Interviewer: The target is thioredoxin from Sporolactobacillus, and the binder is a nanobody.

Target sequence: MKAIESVEEFQKVISGPKTVIIKFETTWCPDCKRLNMYVDDIVKDFKFEWFSADRDKFPDLGKDYQVLGIPSLLAFKNGKKTAHLRADDQSPEEIRDYLKTIDA

Starting nanobody: QVQLQESGGGLVMTGGSLRLSCAVSGRTSKVKIVAWFRQAPGKEREFVSGMSLKYGETYSADSVKDRFTISRDKTKNTVYLQMNSLKPEDTAVYYCAALSLNIVNELPRPDLYKYWGQGTQVTVSS

What does the site look like?

Designer: It spans the target's T82 to R86 strand, loop residues Q66 and D88 to Q90, and a helix bearing E94, D97, Y98 and T101. All structures and binding outcomes here are computed, not measured. Numbering is sequential along each chain, with no antibody scheme, and residues are the nanobody's unless assigned to the target.

Interviewer: Which way does predicted binding move with K30H and K114D?

Designer: Downward. In CDR1, either residue at 30 only grazes target E94. In CDR3, K114 has a salt bridge to target D97, while aspartate finds no lasting partner. Reversing the charge near an acidic helix is the likely cost, though neither replacement is isolated.

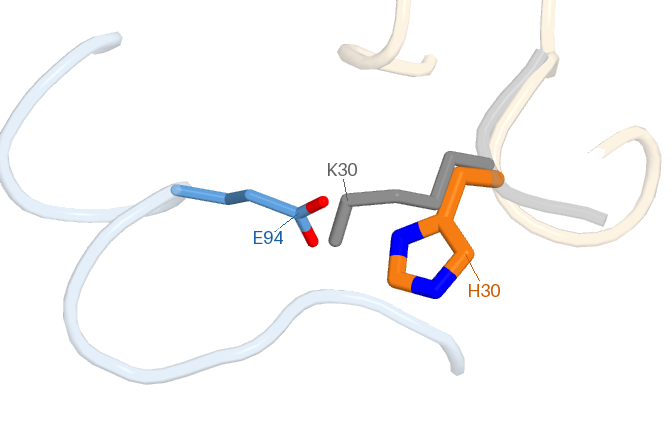
K30H beside target E94, with the old side chain gray, the new one orange and target residues blue. Each close-up shows one of several predicted models, with close polar atoms joined by dashes; the text goes by what most predictions agree on, which may be fewer bonds.

Interviewer: Is binding preserved, improved or reduced following S100L and V104Y?

Designer: Reduced, by prediction. These CDR3 positions keep their backbone hydrogen bonds to target Q90 and H84, respectively. But valine rests against target H84 and R86, and tyrosine against only the latter. E57's salt bridge to target R86 and L101's contact with target L85 also go, suggesting that the added bulk disturbs the fit.

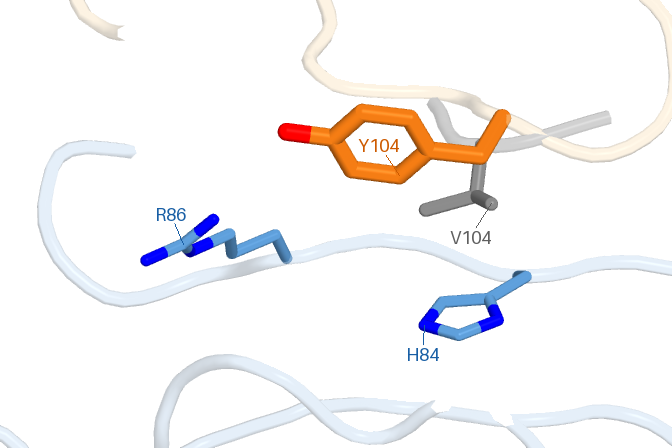
V104Y with target H84 and R86.

Interviewer: What is expected of N102Q and N105P, relative to the running best?

Designer: Likely impaired binding. Q102 keeps the backbone pairing with target R86 and adds hydrogen bonds to the backbone of target R86 and D88. Proline, however, loses N105's bond to target H84. It cannot donate a hydrogen bond and restricts the loop's shape, which may outweigh those gains.

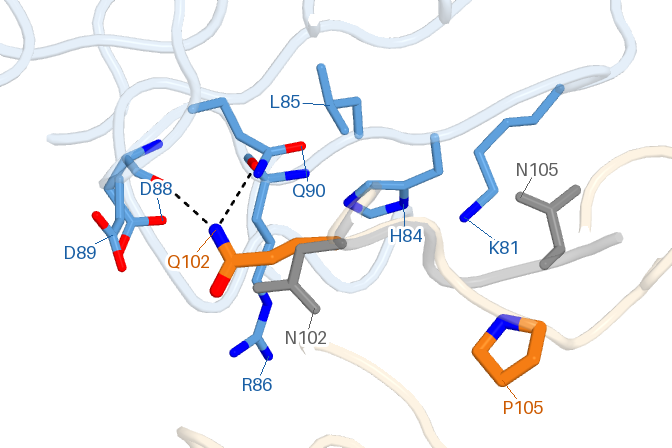
N102Q and N105P with target H84, R86, D88 and Q90.

Interviewer: Where does I103V alone take predicted binding?

Designer: Upward, making this the running best. Both side chains lie against target Y98. Valine is one carbon smaller but still branched and nonpolar, a reasonable partner for an aromatic ring. The contacts don't explain its advantage.

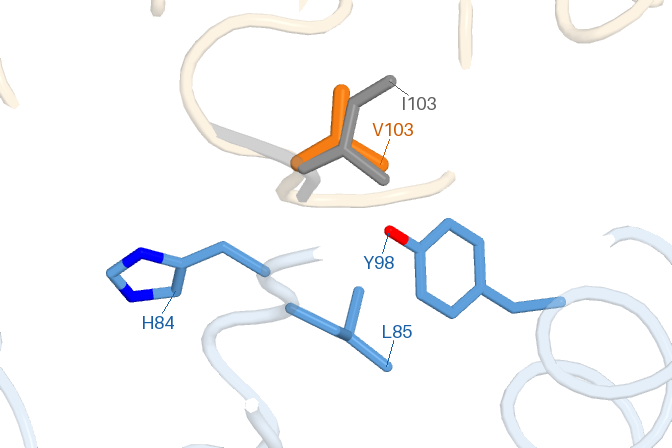
I103V with target H84, L85 and Y98.

Interviewer: Does L99T with V103I preserve, improve or reduce binding?

Designer: It improves predicted binding, and both are carried forward. Residue 103 still meets target Y98, and neither residue at 99 holds a target contact. S100 gains a hydrogen bond to target E94 and N105 one to target K81, while L101 leaves target L85. This design differs from the start only by L99T, so threonine appears to help indirectly, perhaps by adjusting the base of CDR3.

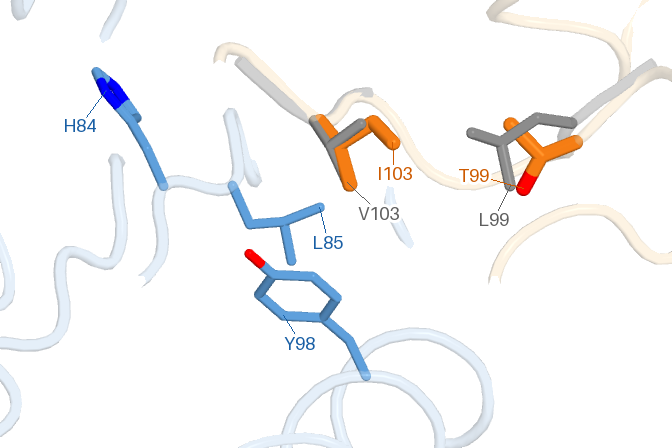
V103I and L99T with target H84, L85 and Y98.

Interviewer: How should K32R and S100N compare with the running best?

Designer: Binding is likely comparable, so neither is kept. R32 retains the salt bridge to target D89 and adds one to target E94. N100 keeps serine's hydrogen bonds and also leans on target E94. Extra polar contacts may merely repay the cost of displacing water.

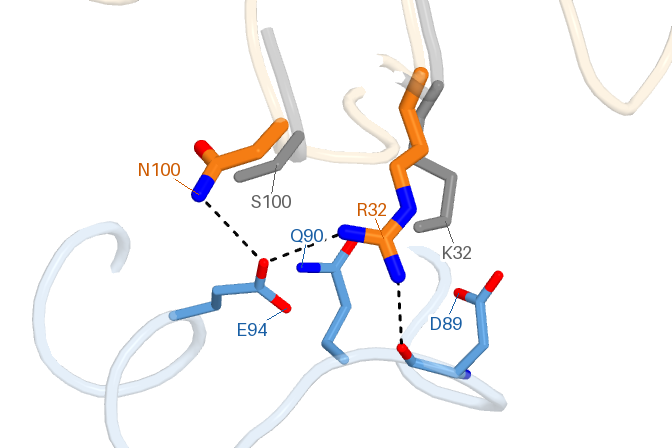
K32R and S100N with target D89, Q90 and E94.

Interviewer: In which direction does binding go with R109P and L112I?

Designer: Downward, in the prediction. Residue 109 only brushes target T101 either way. L112 reaches target Y98 and T101, whereas isoleucine, branching closer to the backbone, misses the ring. N105's bond to target K81 also goes, although salt bridges appear elsewhere. Lost packing or proline's rigidity could be responsible.

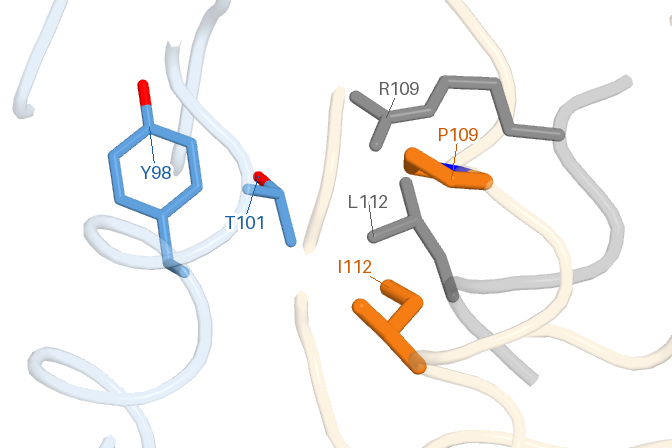
L112I and R109P with target Y98 and T101.

Interviewer: Is binding preserved, improved or reduced after E57Q, I103Q and N105D?

Designer: Greatly reduced, as modelled. In CDR2, neutral Q57 loses the salt bridge to target R86. Q103 still touches target Y98 but puts a polar amide there, and E106 loses its hold on that tyrosine. D105 turns a hydrogen bond with target K81 into a salt bridge, apparently too little compensation.

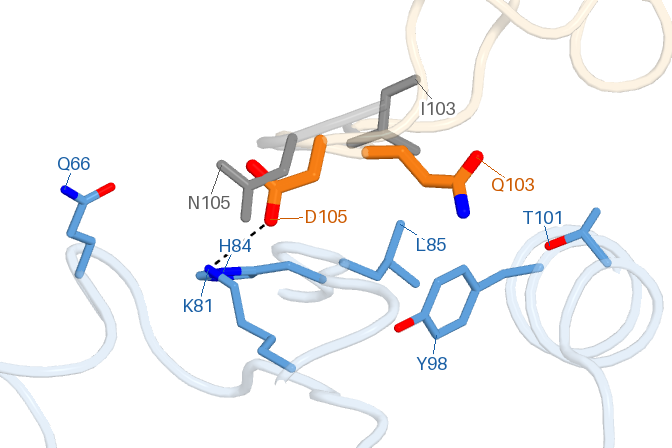
I103Q and N105D with target K81, H84 and Y98.

Interviewer: What is the expected outcome of I103A by itself?

Designer: Likely far weaker binding than the running best. Alanine still contacts target Y98, but N105 loses its bond to target K81. A lone methyl group probably fills too little space to support the loop, where valine and isoleucine both suffice.

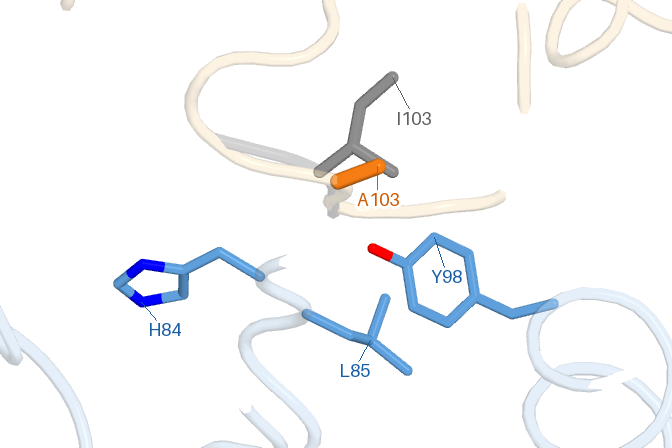
I103A with target H84, L85 and Y98.

Interviewer: Which way do Y55D and E106H move computed binding?

Designer: Downward. Y55 lies against target R86, and aspartate gives that up. Its CDR2 neighbours K54 and E57 lose their salt bridges to target D88 and R86. H106 stays by target A83 but trades glutamate's packing and hydrogen bond at target Y98 for contact with target K81 and T82. Either replacement could account for the decline.

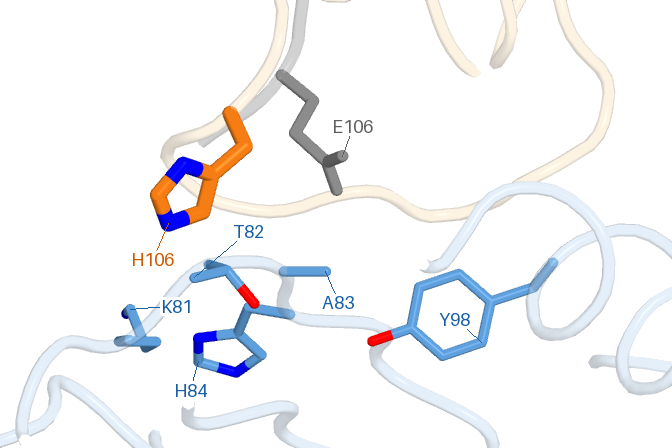
E106H with target K81, T82, A83 and Y98.

Interviewer: Do K54N, V104W and R109H leave binding preserved, improved or reduced?

Designer: Sharply reduced, by prediction. N54 loses the salt bridge to target D88, and H109 the faint touch on target T101. W104 keeps its backbone bond but loses valine's packing against target H84 and R86. As with tyrosine, a large ring seems a poor fit here, though neither appears as a lone replacement.

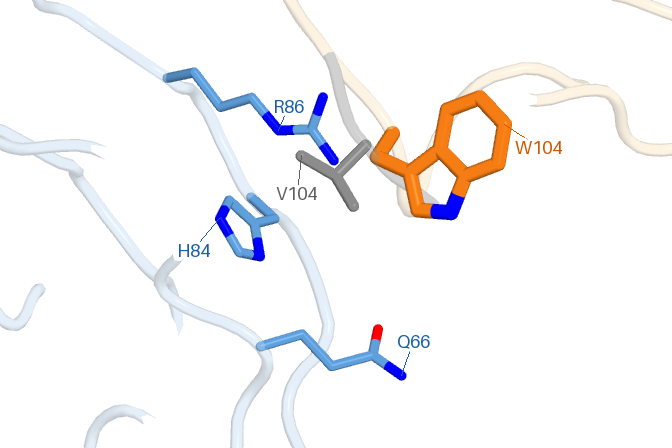
V104W with target Q66, H84 and R86.

Interviewer: How is D111I expected to fare against the running best?

Designer: Likely about the same, so it isn't adopted in this round. Aspartate has no stable partner, while isoleucine settles against target T101, whose methyl group suits a nonpolar neighbour. N105's bond to target K81 disappears, possibly cancelling the benefit.

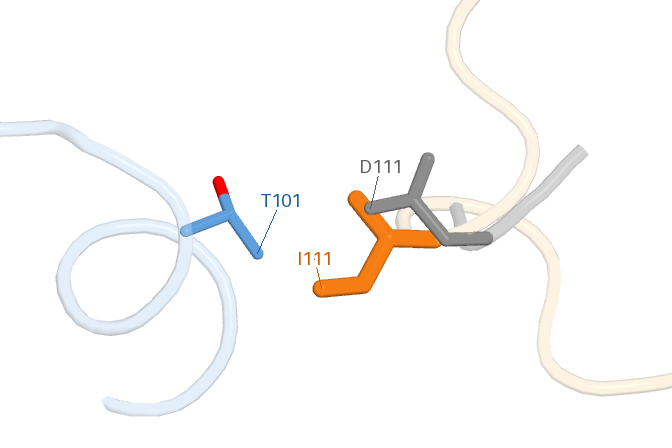
D111I with target T101.

Interviewer: Where does binding move with L101H and R109E?

Designer: Steeply downward, in the prediction. L101 had nestled against target E94 and Y98, while R109 only skimmed target T101. Now the nanobody cannot be placed reliably, so there are no new contacts to interpret. Swapping leucine for a polar ring against the helix is a plausible cause, but the charge reversal may contribute.

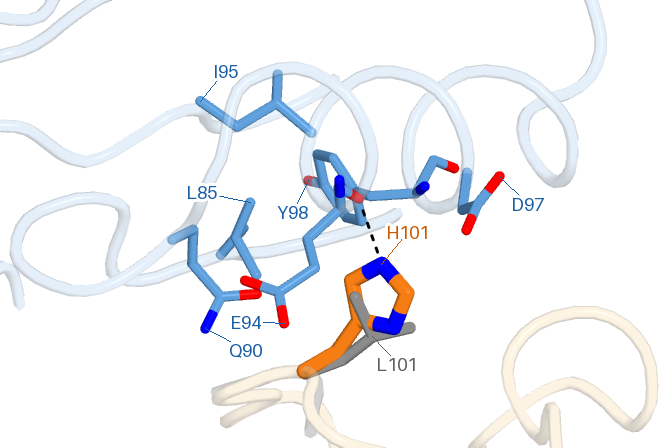
L101H with target L85, E94 and Y98.

Interviewer: Is binding preserved, improved or reduced with I103V, P110E and D111I?

Designer: Improved, as computed, and all three enter the running best. V103 stays against target Y98, I111 gains target T101, and residue 110 has no lasting contact before or after. N105 switches from target K81 to target Q66, and K54's bridge to target D88 goes. Valine helped earlier and D111I alone was neutral, but the credit here can't be divided.

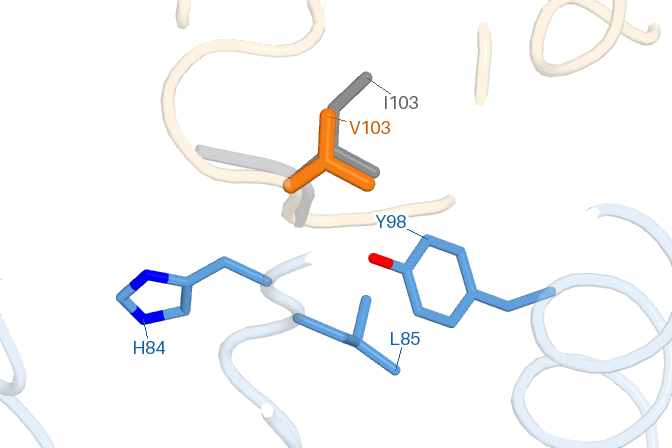
I103V with target H84, L85 and Y98.

Interviewer: What is the forecast for E106M, I111N and K114N?

Designer: Likely impaired binding. Methionine preserves packing at 106 but lacks glutamate's hydrogen bonds to target Y98 and the backbone of target H84, which may matter. N111 still meets target T101, and N114 loses a marginal contact with target D97. R109 also loses the hydrogen bonds it now makes to target T101 in the running best.

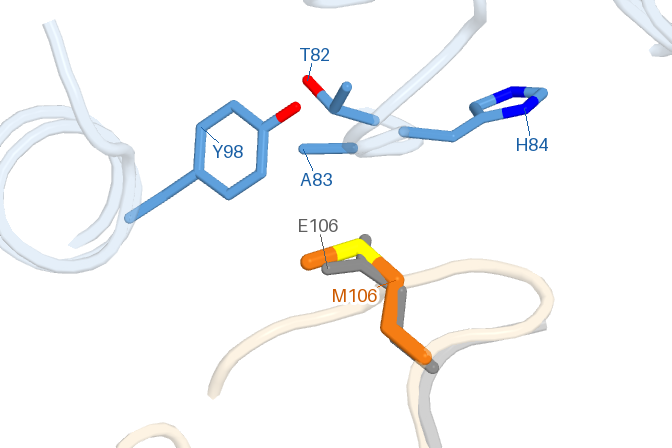
E106M with target A83, H84 and Y98.

Interviewer: Which direction does predicted binding take with K32Y, L101N and N102T?

Designer: Far downward, with no dependable placement of the nanobody. Previously K32 paired with target D89, L101 sat against the helix, and N102 bonded backbone to backbone with target R86. A polar residue at 101 again accompanies the collapse, which implicates the leucine without isolating it.

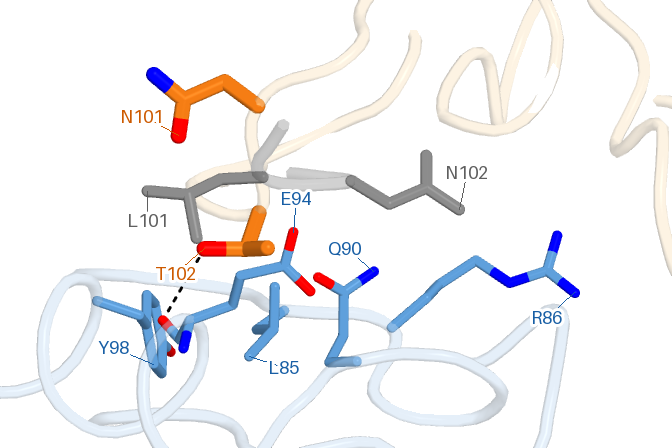
N102T and L101N with target R86, Q90, E94 and Y98.

Interviewer: Following E57Y and R109S, is binding preserved, improved or reduced?

Designer: Much reduced, by prediction. Tyrosine cannot replace E57's salt bridge to target R86, and serine appears too short for R109's hydrogen bonds to target T101. E106 also lets go of target Y98. K54 regains its bridge to target D88, evidently without making up the difference.

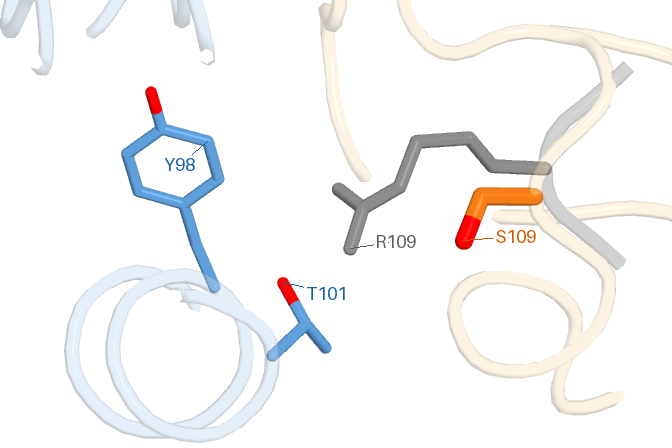
R109S with target Y98 and T101.

Interviewer: Which design is best overall?

Designer: The one from round fourteen, carrying L99T, I103V, P110E and D111I, all in CDR3. It is predicted to bind far better than the start, with a confidently modelled interface.

Final sequence: QVQLQESGGGLVMTGGSLRLSCAVSGRTSKVKIVAWFRQAPGKEREFVSGMSLKYGETYSADSVKDRFTISRDKTKNTVYLQMNSLKPEDTAVYYCAATSLNVVNELPREILYKYWGQGTQVTVSS

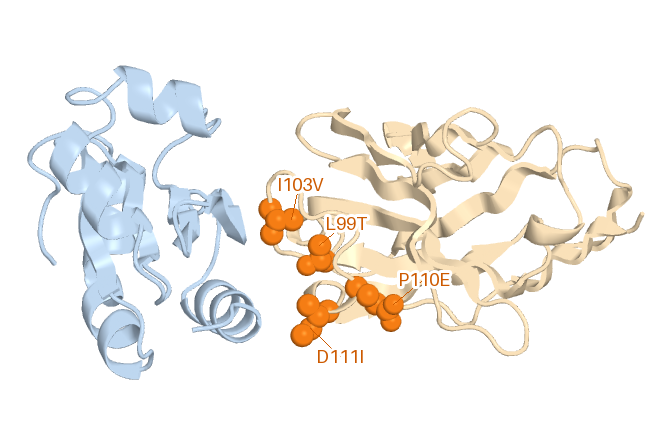
The whole final complex, with the target pale blue, the nanobody pale orange and side chains that differ from the start as orange spheres.

Interviewer: What does this target want from a binder?

Designer: The predictions favor a CDR3 whose backbone at 102 and 104 pairs with target R86 and H84, with compact valine at 104. Around target Y98 they favor leucine at 101 and 112, valine or isoleucine at 103, and a hydrogen-bonding glutamate at 106. Threonine at 99 seems to help indirectly. Beyond that core, E57 and Y55 engage target R86, a positive residue at 32 meets target D89, and R109 bonds to target T101.

They disfavor alanine at 103 and, judging from combined replacements, polar residues at 101 or 103, large rings at 104, and losing the negative charge at 57. Extra contacts at the edges don't reliably improve predicted binding, so preserving the fit along the strand and around target Y98 comes first.